The target is a HIT family protein from Actinomycetes. Its site is built mostly from loops and combines a hydrophobic patch with a few polar side chains and accessible backbone groups.

Target sequence: MTVPKGWFSSVDRNCVFCAIVSGAMPASVVHEDEDLIAFCDLMPINRGHVLVVPKRHATNLAELPEETGALMFPLAQRLAARIRDSALPADGINLILADGRAAGQTVFHVHLHVIPRMVNDGFALHGGAREATRSDLDQVAGLLRANP

The starting design is an 82-residue helical minibinder: SLFELFKKAKNFSEEQREKLKKILEKLAKEGDIPEKEAEFMIFAIDKLEDEETADEGVMNLLYVGSFFGKNEKLIKEVKELI

This is the structural model for those sequences.
């Protein structure tokens, strides 16, 4: 019985994306460089749903170096363009990053979804949206402004 | 397939989780599945106990299920367990 080299470099975390980065777990890779890997989602919303993933493990946005995050968005832009230029059906693209369990994060290694969308494809982004007052919006903005 | 069976892993009872770990240890000892993949799955099963990590445990099992989804002995043992 032979065990793939690199599989167990992530054993203590039990992180499947680290296993993909090391080559211990197979994936359908669409991009790889020194900092990032991108591969097809195992359970795609629509065909062409891919994940942009930092090679260095970061559980969430707070742990992700800003310079790594800065690399992720342009790659997602390029993948979106490739989807639009391909035979894959795409009337639109969603870029989604879930940070934390409440946002639906299920693998605790940062990943940016690139999701091809079609009209009436059954995926829904919102529920319960409500009109807000100007006063509440201004209060929220006050809470979020950076302090000098 | 293992994928289909593991989709329901959050519904496994504590008893089912313990039995599944013993099945994985047995199959690995007998050479029916690779030992390190069995260890990965056992760790993923342990994640199912905690609400904070259970979804990750399921995802880890689904990835293994898609990778080893034709192992008839493991499929049979998991089916009989649930």
């Amino acid at each position: 019985m032979t065990v793939p080299k690199g599989w167990f470099s992530s054993v203590d975390r039990n992180c499947v994306f680290c296993a993909i980065v090391s080559g211990a777990m197979p994936a359908s890779v669409v991009h790889e460089d020194e900092d990032l890997i991108a591969f097809c989602d195992l359970m795609p919303i629509n065909r062409g749903h891919v994940l942009v993933v930092p090679k260095r493990h970061a559980t969430n946005l707070a742990e992700l170096p800003e310079e790594t995050g800065a690399l992720m968005f342009p790659l997602a832009q390029r993948l979106a363009a490739r989807i639009r230029d391909s035979a894959l059906p795409a009337d639109g693209i969603n870029l989604i990053l879930a940070d934390g369990r409440a946002a639906g994060q299920t693998v605790f290694h940062v990943h940016l979804h690139v999701i091809p969308r079609m009209v009436n494809d059954g995926f829904a982004l919102h529920g319960g949206a409500r009109e807000a007052t100007r006063s509440d919006l201004d209060q929220v903005a006050g809470l979020l402004r950076a302090n000098p | 397939s293992l994928f289909e069976l593991f989709k329901k892993a959050k519904n496994f009872s504590e008893e089912q989780r313990e039995k599944l770990k013993k099945i994985l240890e047995k199959l690995a000892k007998e050479g029916d599945i690779p030992e390190k993949e069995a260890e990965f799955m056992i760790f993923a099963i342990d994640k199912l106990e905690d609400e904070e990590t259970a979804d990750e445990g399921v995802m880890n099992l689904l990835y293994v299920g898609s990778f080893f989804g034709k192992n008839e002995k493991l499929i049979k043992e998991v089916k009989e367990l649930i």

Binder helix 4 supplies most of the interface, reaching from target R101 and the T106 to F108 loop across to the patch around target V16, M25 and L42. Binder helix 3 lies against target N14. All structures and binding effects described here are predicted by computation, and none has been measured in a laboratory. Each variant is made from the best design so far, the incumbent, and judged against it.

## Variant 1

With N60->E and F67->K, predicted binding is reduced. Binder N60 hydrogen-bonds to the side chain and backbone of target N14, while F67 rests on target M25 and P26. A longer, charged residue may fit poorly beside N14, but the variant has no reliable placement to confirm this.

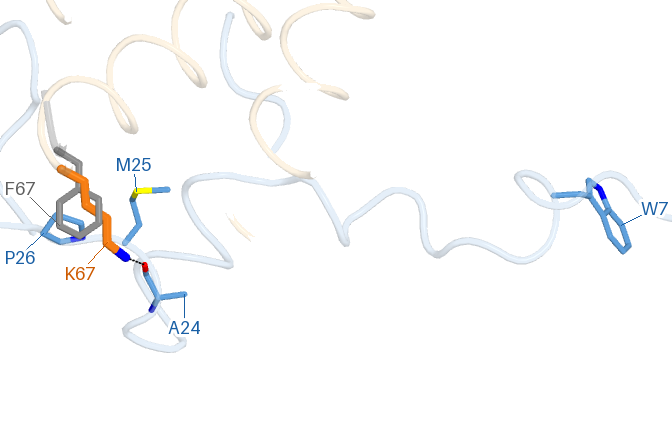
F67->K near target W7, A24, M25 and P26, with the old side chain gray, the new one orange and target residues blue. Throughout, dashed lines are the polar contacts of just the one model drawn; a bond that most other predictions lack is treated as absent in the text.

## Variant 2

K36->I with M59->R is predicted to be very damaging. In the incumbent, K36 touches target F8 and M59 lies against target V107. The new contacts are uncertain, though a charged arginine is plausibly a poor partner for nonpolar valine.

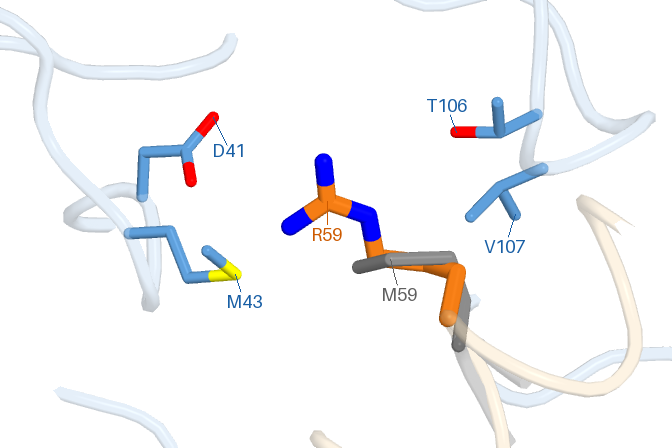
M59->R with target D41, M43, T106 and V107.

## Variant 3

The predicted effect of A44->E and K47->R is strongly negative. Both original residues sit by target N14, A44 grazing it and K47 packing against it. Larger side chains may crowd this spot, although no dependable complex emerges to show it.

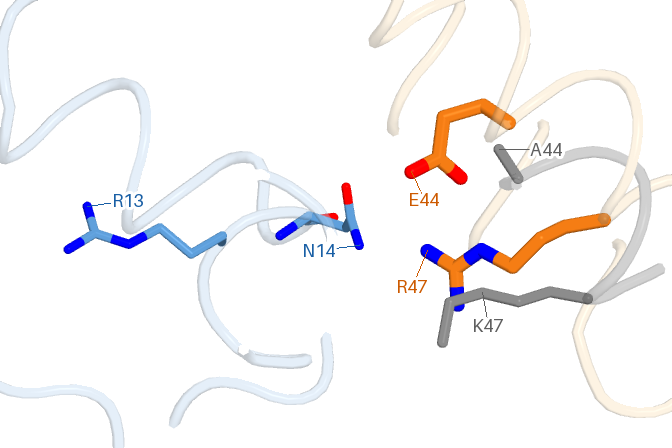
K47->R and A44->E beside target R13 and N14.

## Variant 4

After I33->M, M59->N and Y63->V, the modelled interface deteriorates sharply, leaving no clear binding mode. Binder I33 is a loop residue without steady target contact, but M59 meets target V107 and Y63 spans target V16, F17, I20 and L42. Shrinking those side chains probably sacrifices hydrophobic packing.

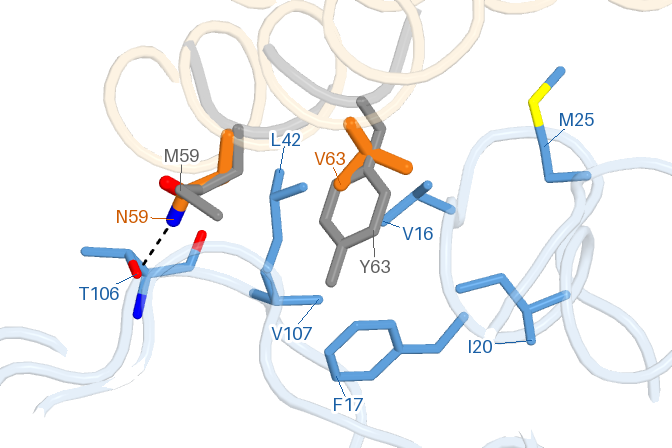
Y63->V and M59->N among target V16, F17, I20, L42 and V107.

## Variant 5

E39->K, D55->E and N60->Q greatly reduce predicted binding. Binder E39 has no lasting target contact, whereas D55 meets target T106 and N60 bonds to target N14. The latter replacements look conservative, yet an extra methylene can push a polar group out of position. With the variant's placement unresolved, that remains a guess.

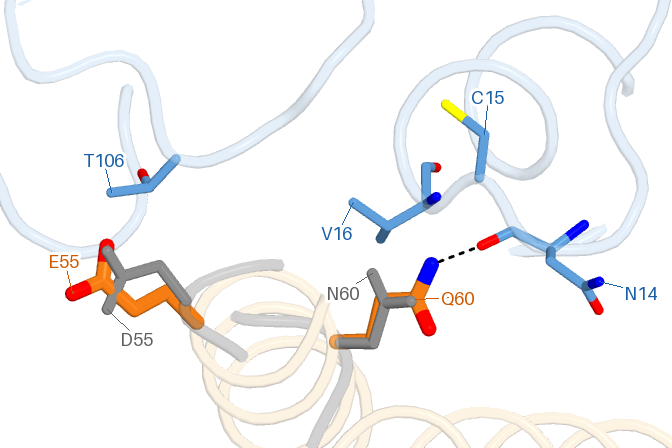
N60->Q and D55->E with target N14, C15, V16 and T106.

## Variant 6

Combining K36->E, E52->M and M59->D has a strongly negative predicted effect. Beforehand, K36 touches target F8, E52 skims target R101 and F108, and M59 covers target V107. No trustworthy arrangement results. Another polar residue at 59 in a losing variant hints that V107 favors a nonpolar neighbor.

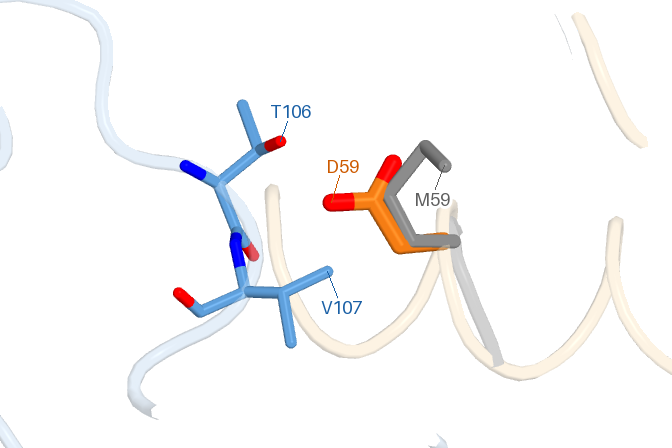
M59->D near target T106 and V107, with the variant laid onto the earlier design's pose.

## Variant 7

With F43->S and N60->S, predicted binding is improved. On helix 3, F43 only packs against target N14, whereas S43 also hydrogen-bonds to it. S60 gives up the asparagine's bonds to N14 and just brushes target V16. Elsewhere, binder K47 gains a hydrogen bond to the N14 backbone, and F68 settles on target M25 and P26.

Smaller side chains may let helix 3 take over the polar pairing with N14, though neither replacement can be credited alone. This variant succeeds the starting design as incumbent.

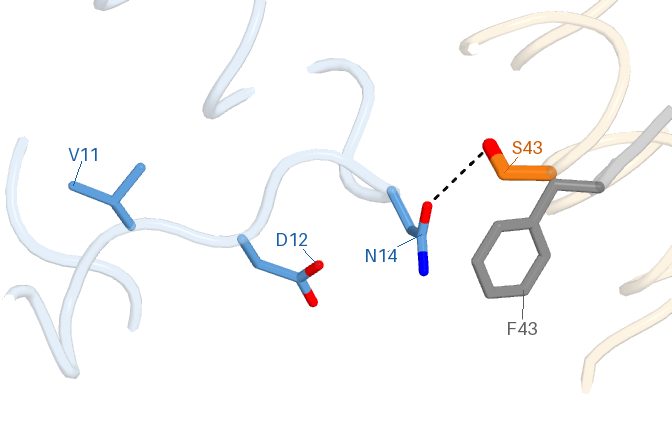
F43->S beside target V11, D12 and N14.

## Variant 8

E52->K and F67->K are predicted to be highly damaging together. The binder adopts a different orientation: position 52 loses its light touch on target R101 and F108, and position 67 moves from target P26 and L42 to T106. Repulsion between K52 and target R101 could contribute.

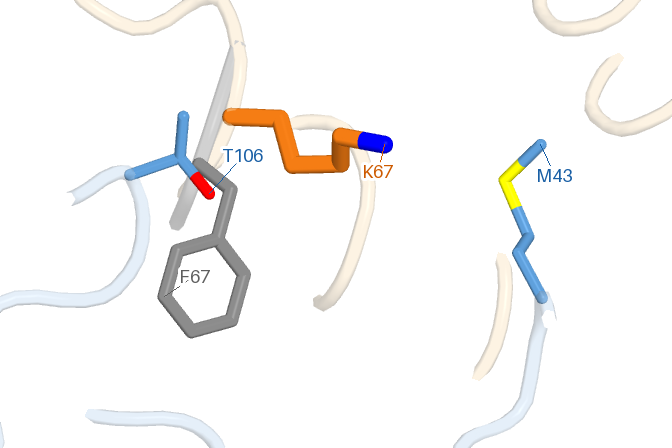
F67->K with target M43 and T106, the old binder laid onto the new pose.

## Variant 9

Predicted binding falls steeply with E51->L, F67->L and F68->P. In the incumbent, E51 grazes target R101, and the phenylalanines cover target M25, P26 and L42. The variant cannot be placed reliably. Besides the loss of aromatic surface, proline may distort helix 4, since it lacks a backbone amide hydrogen.

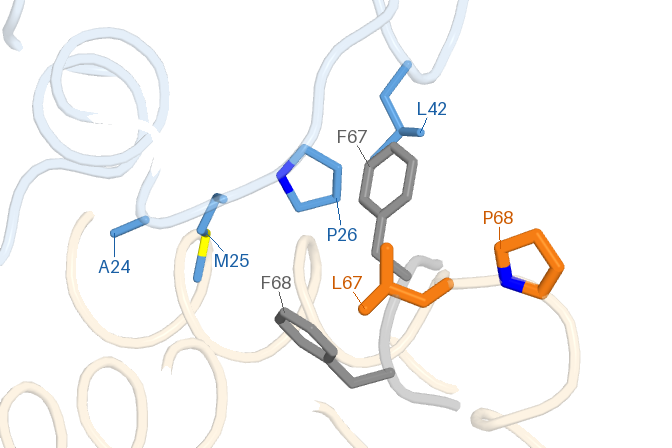
F67->L and F68->P near target A24, M25, P26 and L42.

## Variant 10

F40->K paired with F67->K makes the modelled interface deteriorate severely. Binder F40 lies on target V16 and M25, and F67 on target P26 and L42. Where the lysines would sit is unclear, but exchanging both rings for charges probably leaves this hydrophobic surface poorly covered.

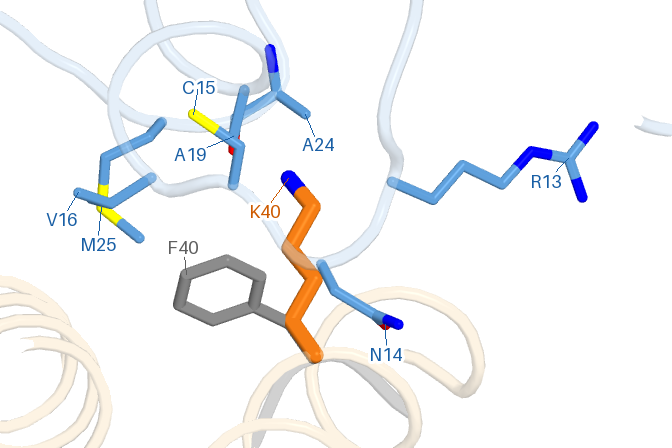
F40->K near target N14, V16 and M25, with the variant laid onto the earlier design's pose.

## Variant 11

For E37->D, D55->L and Y63->I, the predicted effect is strongly negative, and no convincing complex forms. Binder E37 has no steady target partner, D55 meets target T106, and Y63 reaches target V16, F17, I20, M25 and L42. Isoleucine is hydrophobic, but may lack the reach of the flat tyrosine ring.

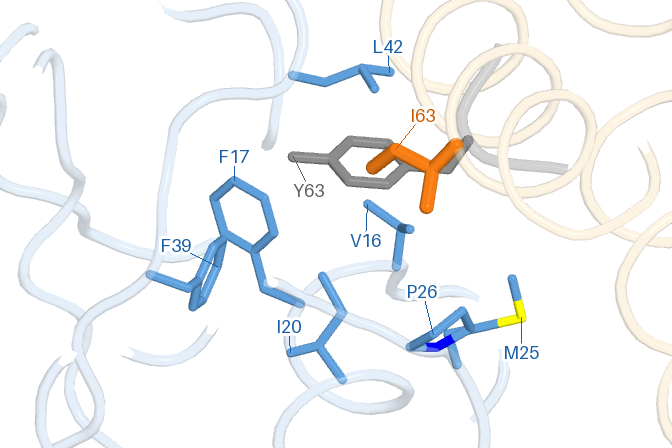
Y63->I among target V16, F17, I20, M25 and L42.

## Variant 12

F67->L and F68->Y reduce predicted binding. L67 contacts target M25 and P26, where F67 contacts P26 and L42, and Y68 loses the hold of F68 on M25 and P26. Even these mild replacements appear to thin the coverage of the patch.

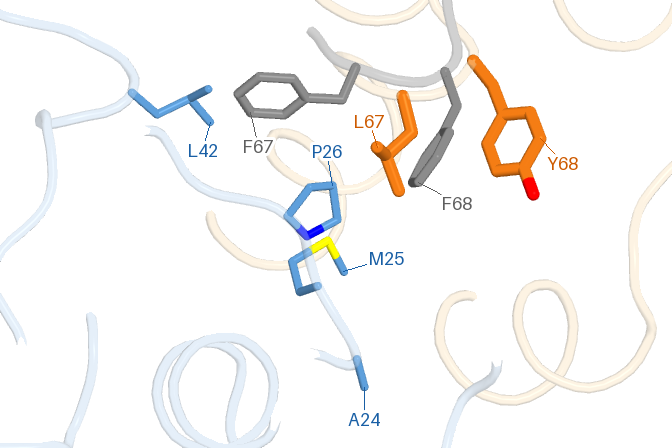
F67->L and F68->Y beside target A24, M25, P26 and L42.

## Variant 13

The set K47->T, E56->K and F68->M is predicted to be severely damaging. Incumbent E56 pairs backbone to backbone with target T106, packs against V107 and F108, and hydrogen-bonds to the F108 backbone. Reversing its charge may upset this fit. However, the contacts of K47 with target N14 and F68 with target M25 and P26 are also at stake, and the new geometry is uncertain.

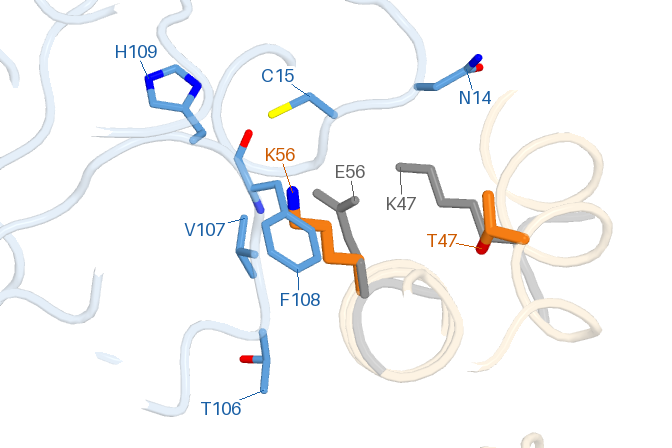
E56->K and K47->T near target N14, T106, V107 and F108, with the variant laid onto the earlier design's pose.

## Variant 14

With E52->W, E56->R and F67->V, predicted binding is greatly reduced and the binder finds no definite position. Bulky residues replace the glutamates near target R101 and the T106 to F108 loop, while valine shortens the side chain facing target P26 and L42. A positive charge at 56 is again a suspect.

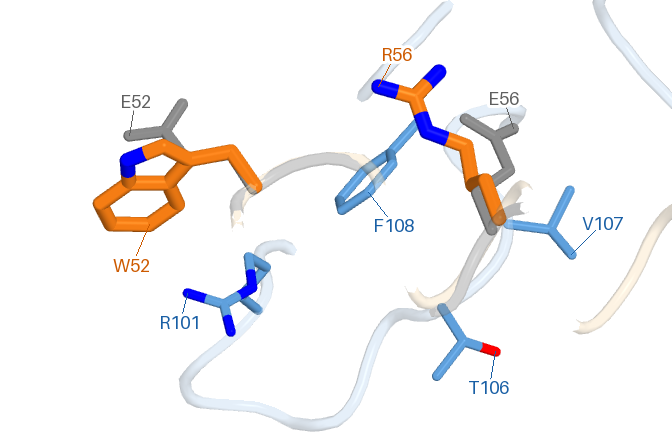
E56->R and E52->W near target R101, T106, V107 and F108, with the variant laid onto the earlier design's pose.

## Variant 15

T53->Y, S66->E and F67->K are predicted to be highly advantageous together. T53 has no steady target contact, but Y53 packs against target F108. E66, like the serine, only grazes target L42. K67 trades the ring's contacts with target P26 and L42 for packing on M25 and P26 and a hydrogen bond to the A24 backbone. Binder L62 gains contact with target M43, while F68 leaves M25 and P26.

Lysine can lay its carbon chain on a nonpolar surface while its amine reaches a carbonyl. The same replacement appears in losing variants 1, 8 and 10, so its companions seem to matter, perhaps especially the new aromatic contact here. All three replacements pass into the new incumbent.

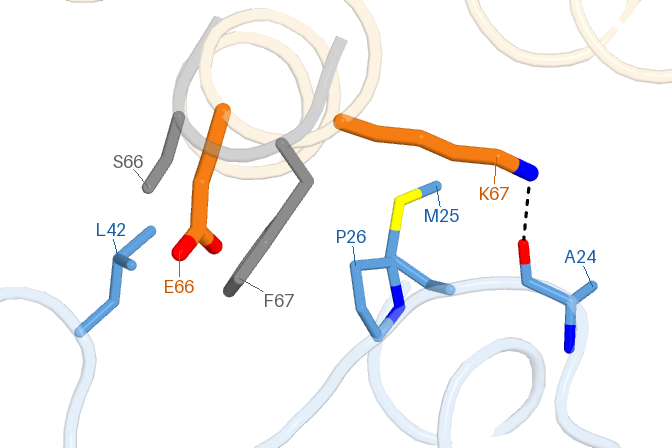
F67->K and S66->E with target A24, M25, P26 and L42.

## Variant 16

The modelled interface improves with S13->T, E37->D and K47->M. Binder loop position 13 still has no steady target contact, and 37 still brushes target A24. M47 loses the lysine's hydrogen bond to the target N14 backbone, keeping only a faint touch. Binder E66 now packs against target L42, but E56 loses its bond to the target F108 backbone and L62 leaves target M43. These contacts do not readily explain the gain. The variant becomes the incumbent.

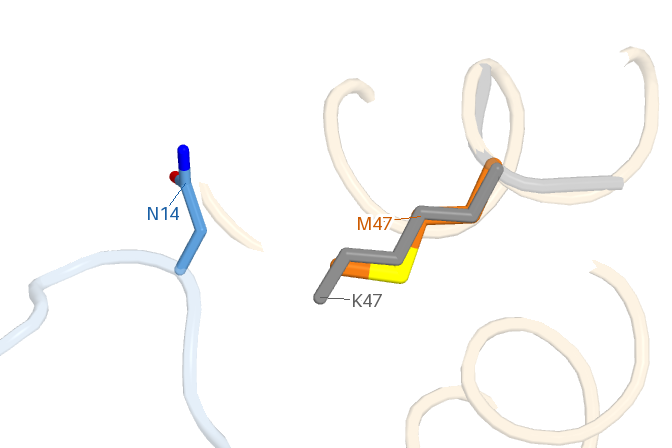
K47->M beside target N14.

## Variant 17

D55->E with E56->L has a strongly negative predicted effect. Packing between position 55 and target T106 fades to a graze. L56 touches target F8 and V107, but lacks the glutamate's backbone bond to T106 and its contact with F108. The binder shifts: Y53 reaches target V3, S43 stops packing on target N14, and the incumbent's salt bridge from E51 to target R101 breaks. Even a backbone hydrogen bond, it seems, depends on the side chains around it.

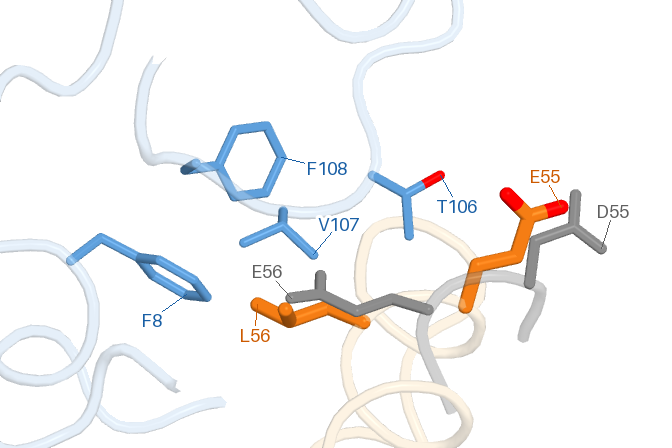
E56->L and D55->E with target F8, T106, V107 and F108.

## Variant 18

Predicted binding is reduced by S43->N, E52->Q and D55->T. N43 packs against target W7 and N14 but lacks the serine's hydrogen bond to N14. Q52 still skims target R101 and F108, and T55 still meets T106, yet binder E51 loses its salt bridge to R101. The missing polar bonds, or less negative charge near that arginine, may account for the decline.

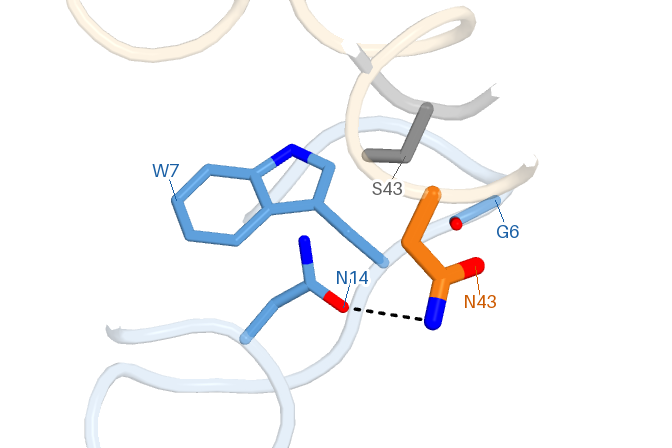
S43->N near target G6, W7 and N14.

## Variant 19

Under E56->R, S60->T and Y63->Q, the modelled interface deteriorates drastically, with no credible placement remaining. S60 only brushes target V16, so the likelier causes are the loss of E56 at the target T106 to F108 loop and of the Y63 ring on the hydrophobic patch.

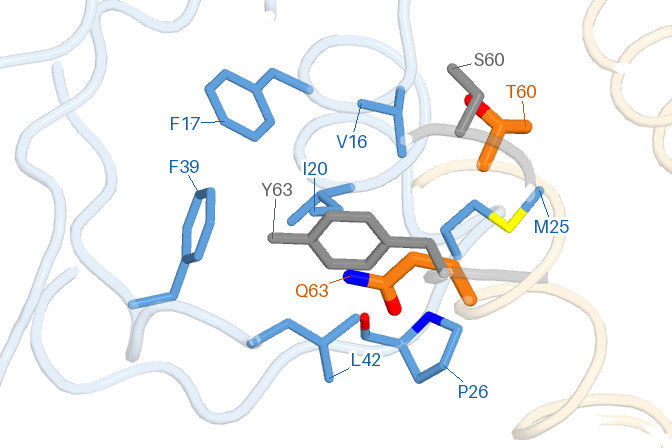
Y63->Q and S60->T among target V16, F17, I20, M25 and L42.

## What the predictions favor

The best design is variant 16, with predicted binding greatly improved over the start and a confidently modelled interface. It carries S13->T, E37->D, F43->S, K47->M, T53->Y, N60->S, S66->E and F67->K.

Final sequence: SLFELFKKAKNFTEEQREKLKKILEKLAKEGDIPEKDAEFMISAIDMLEDEEYADEGVMSLLYVGEKFGKNEKLIKEVKELI

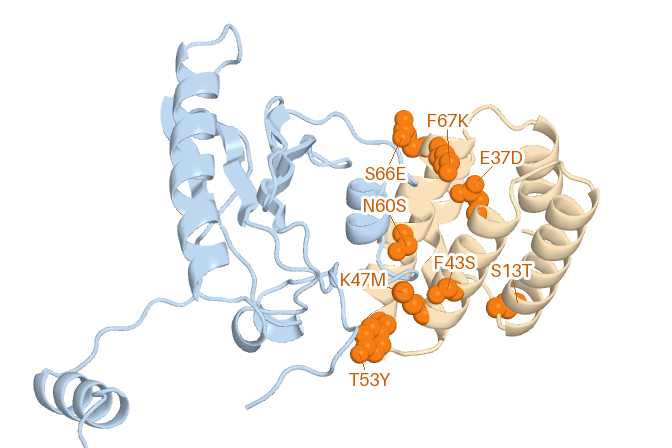
The whole final complex, with the target pale blue, the binder pale orange and side chains that differ from the start as orange spheres.

Because every variant combines replacements, preferences at single positions are inferences. The predictions favor broad nonpolar coverage: an aromatic Y63 over target V16, F17, I20, M25 and L42, supported by F40 on V16 and M25 and by F3, which is never varied, on L42 and M43. At the patch's edge, binder K67 can, in suitable company, combine packing with a bond to the target A24 backbone, while E66 rests on target L42.

Along the target T106 to F108 loop, they favor aspartate at binder position 55, glutamate at 56, nonpolar methionine at 59 and an aromatic ring at 53, with acidic E51 facing target R101. Around target N14, they favor small polar residues at binder positions 43 and 60, with S43 supplying a hydrogen bond.

The predictions argue against removing the ring at 63, placing polar or charged residues at 59, and putting leucine or a positive charge at 56. Lysine at 40 or 52, longer side chains at 60 and proline within helix 4 also appear only in variants with reduced predicted binding.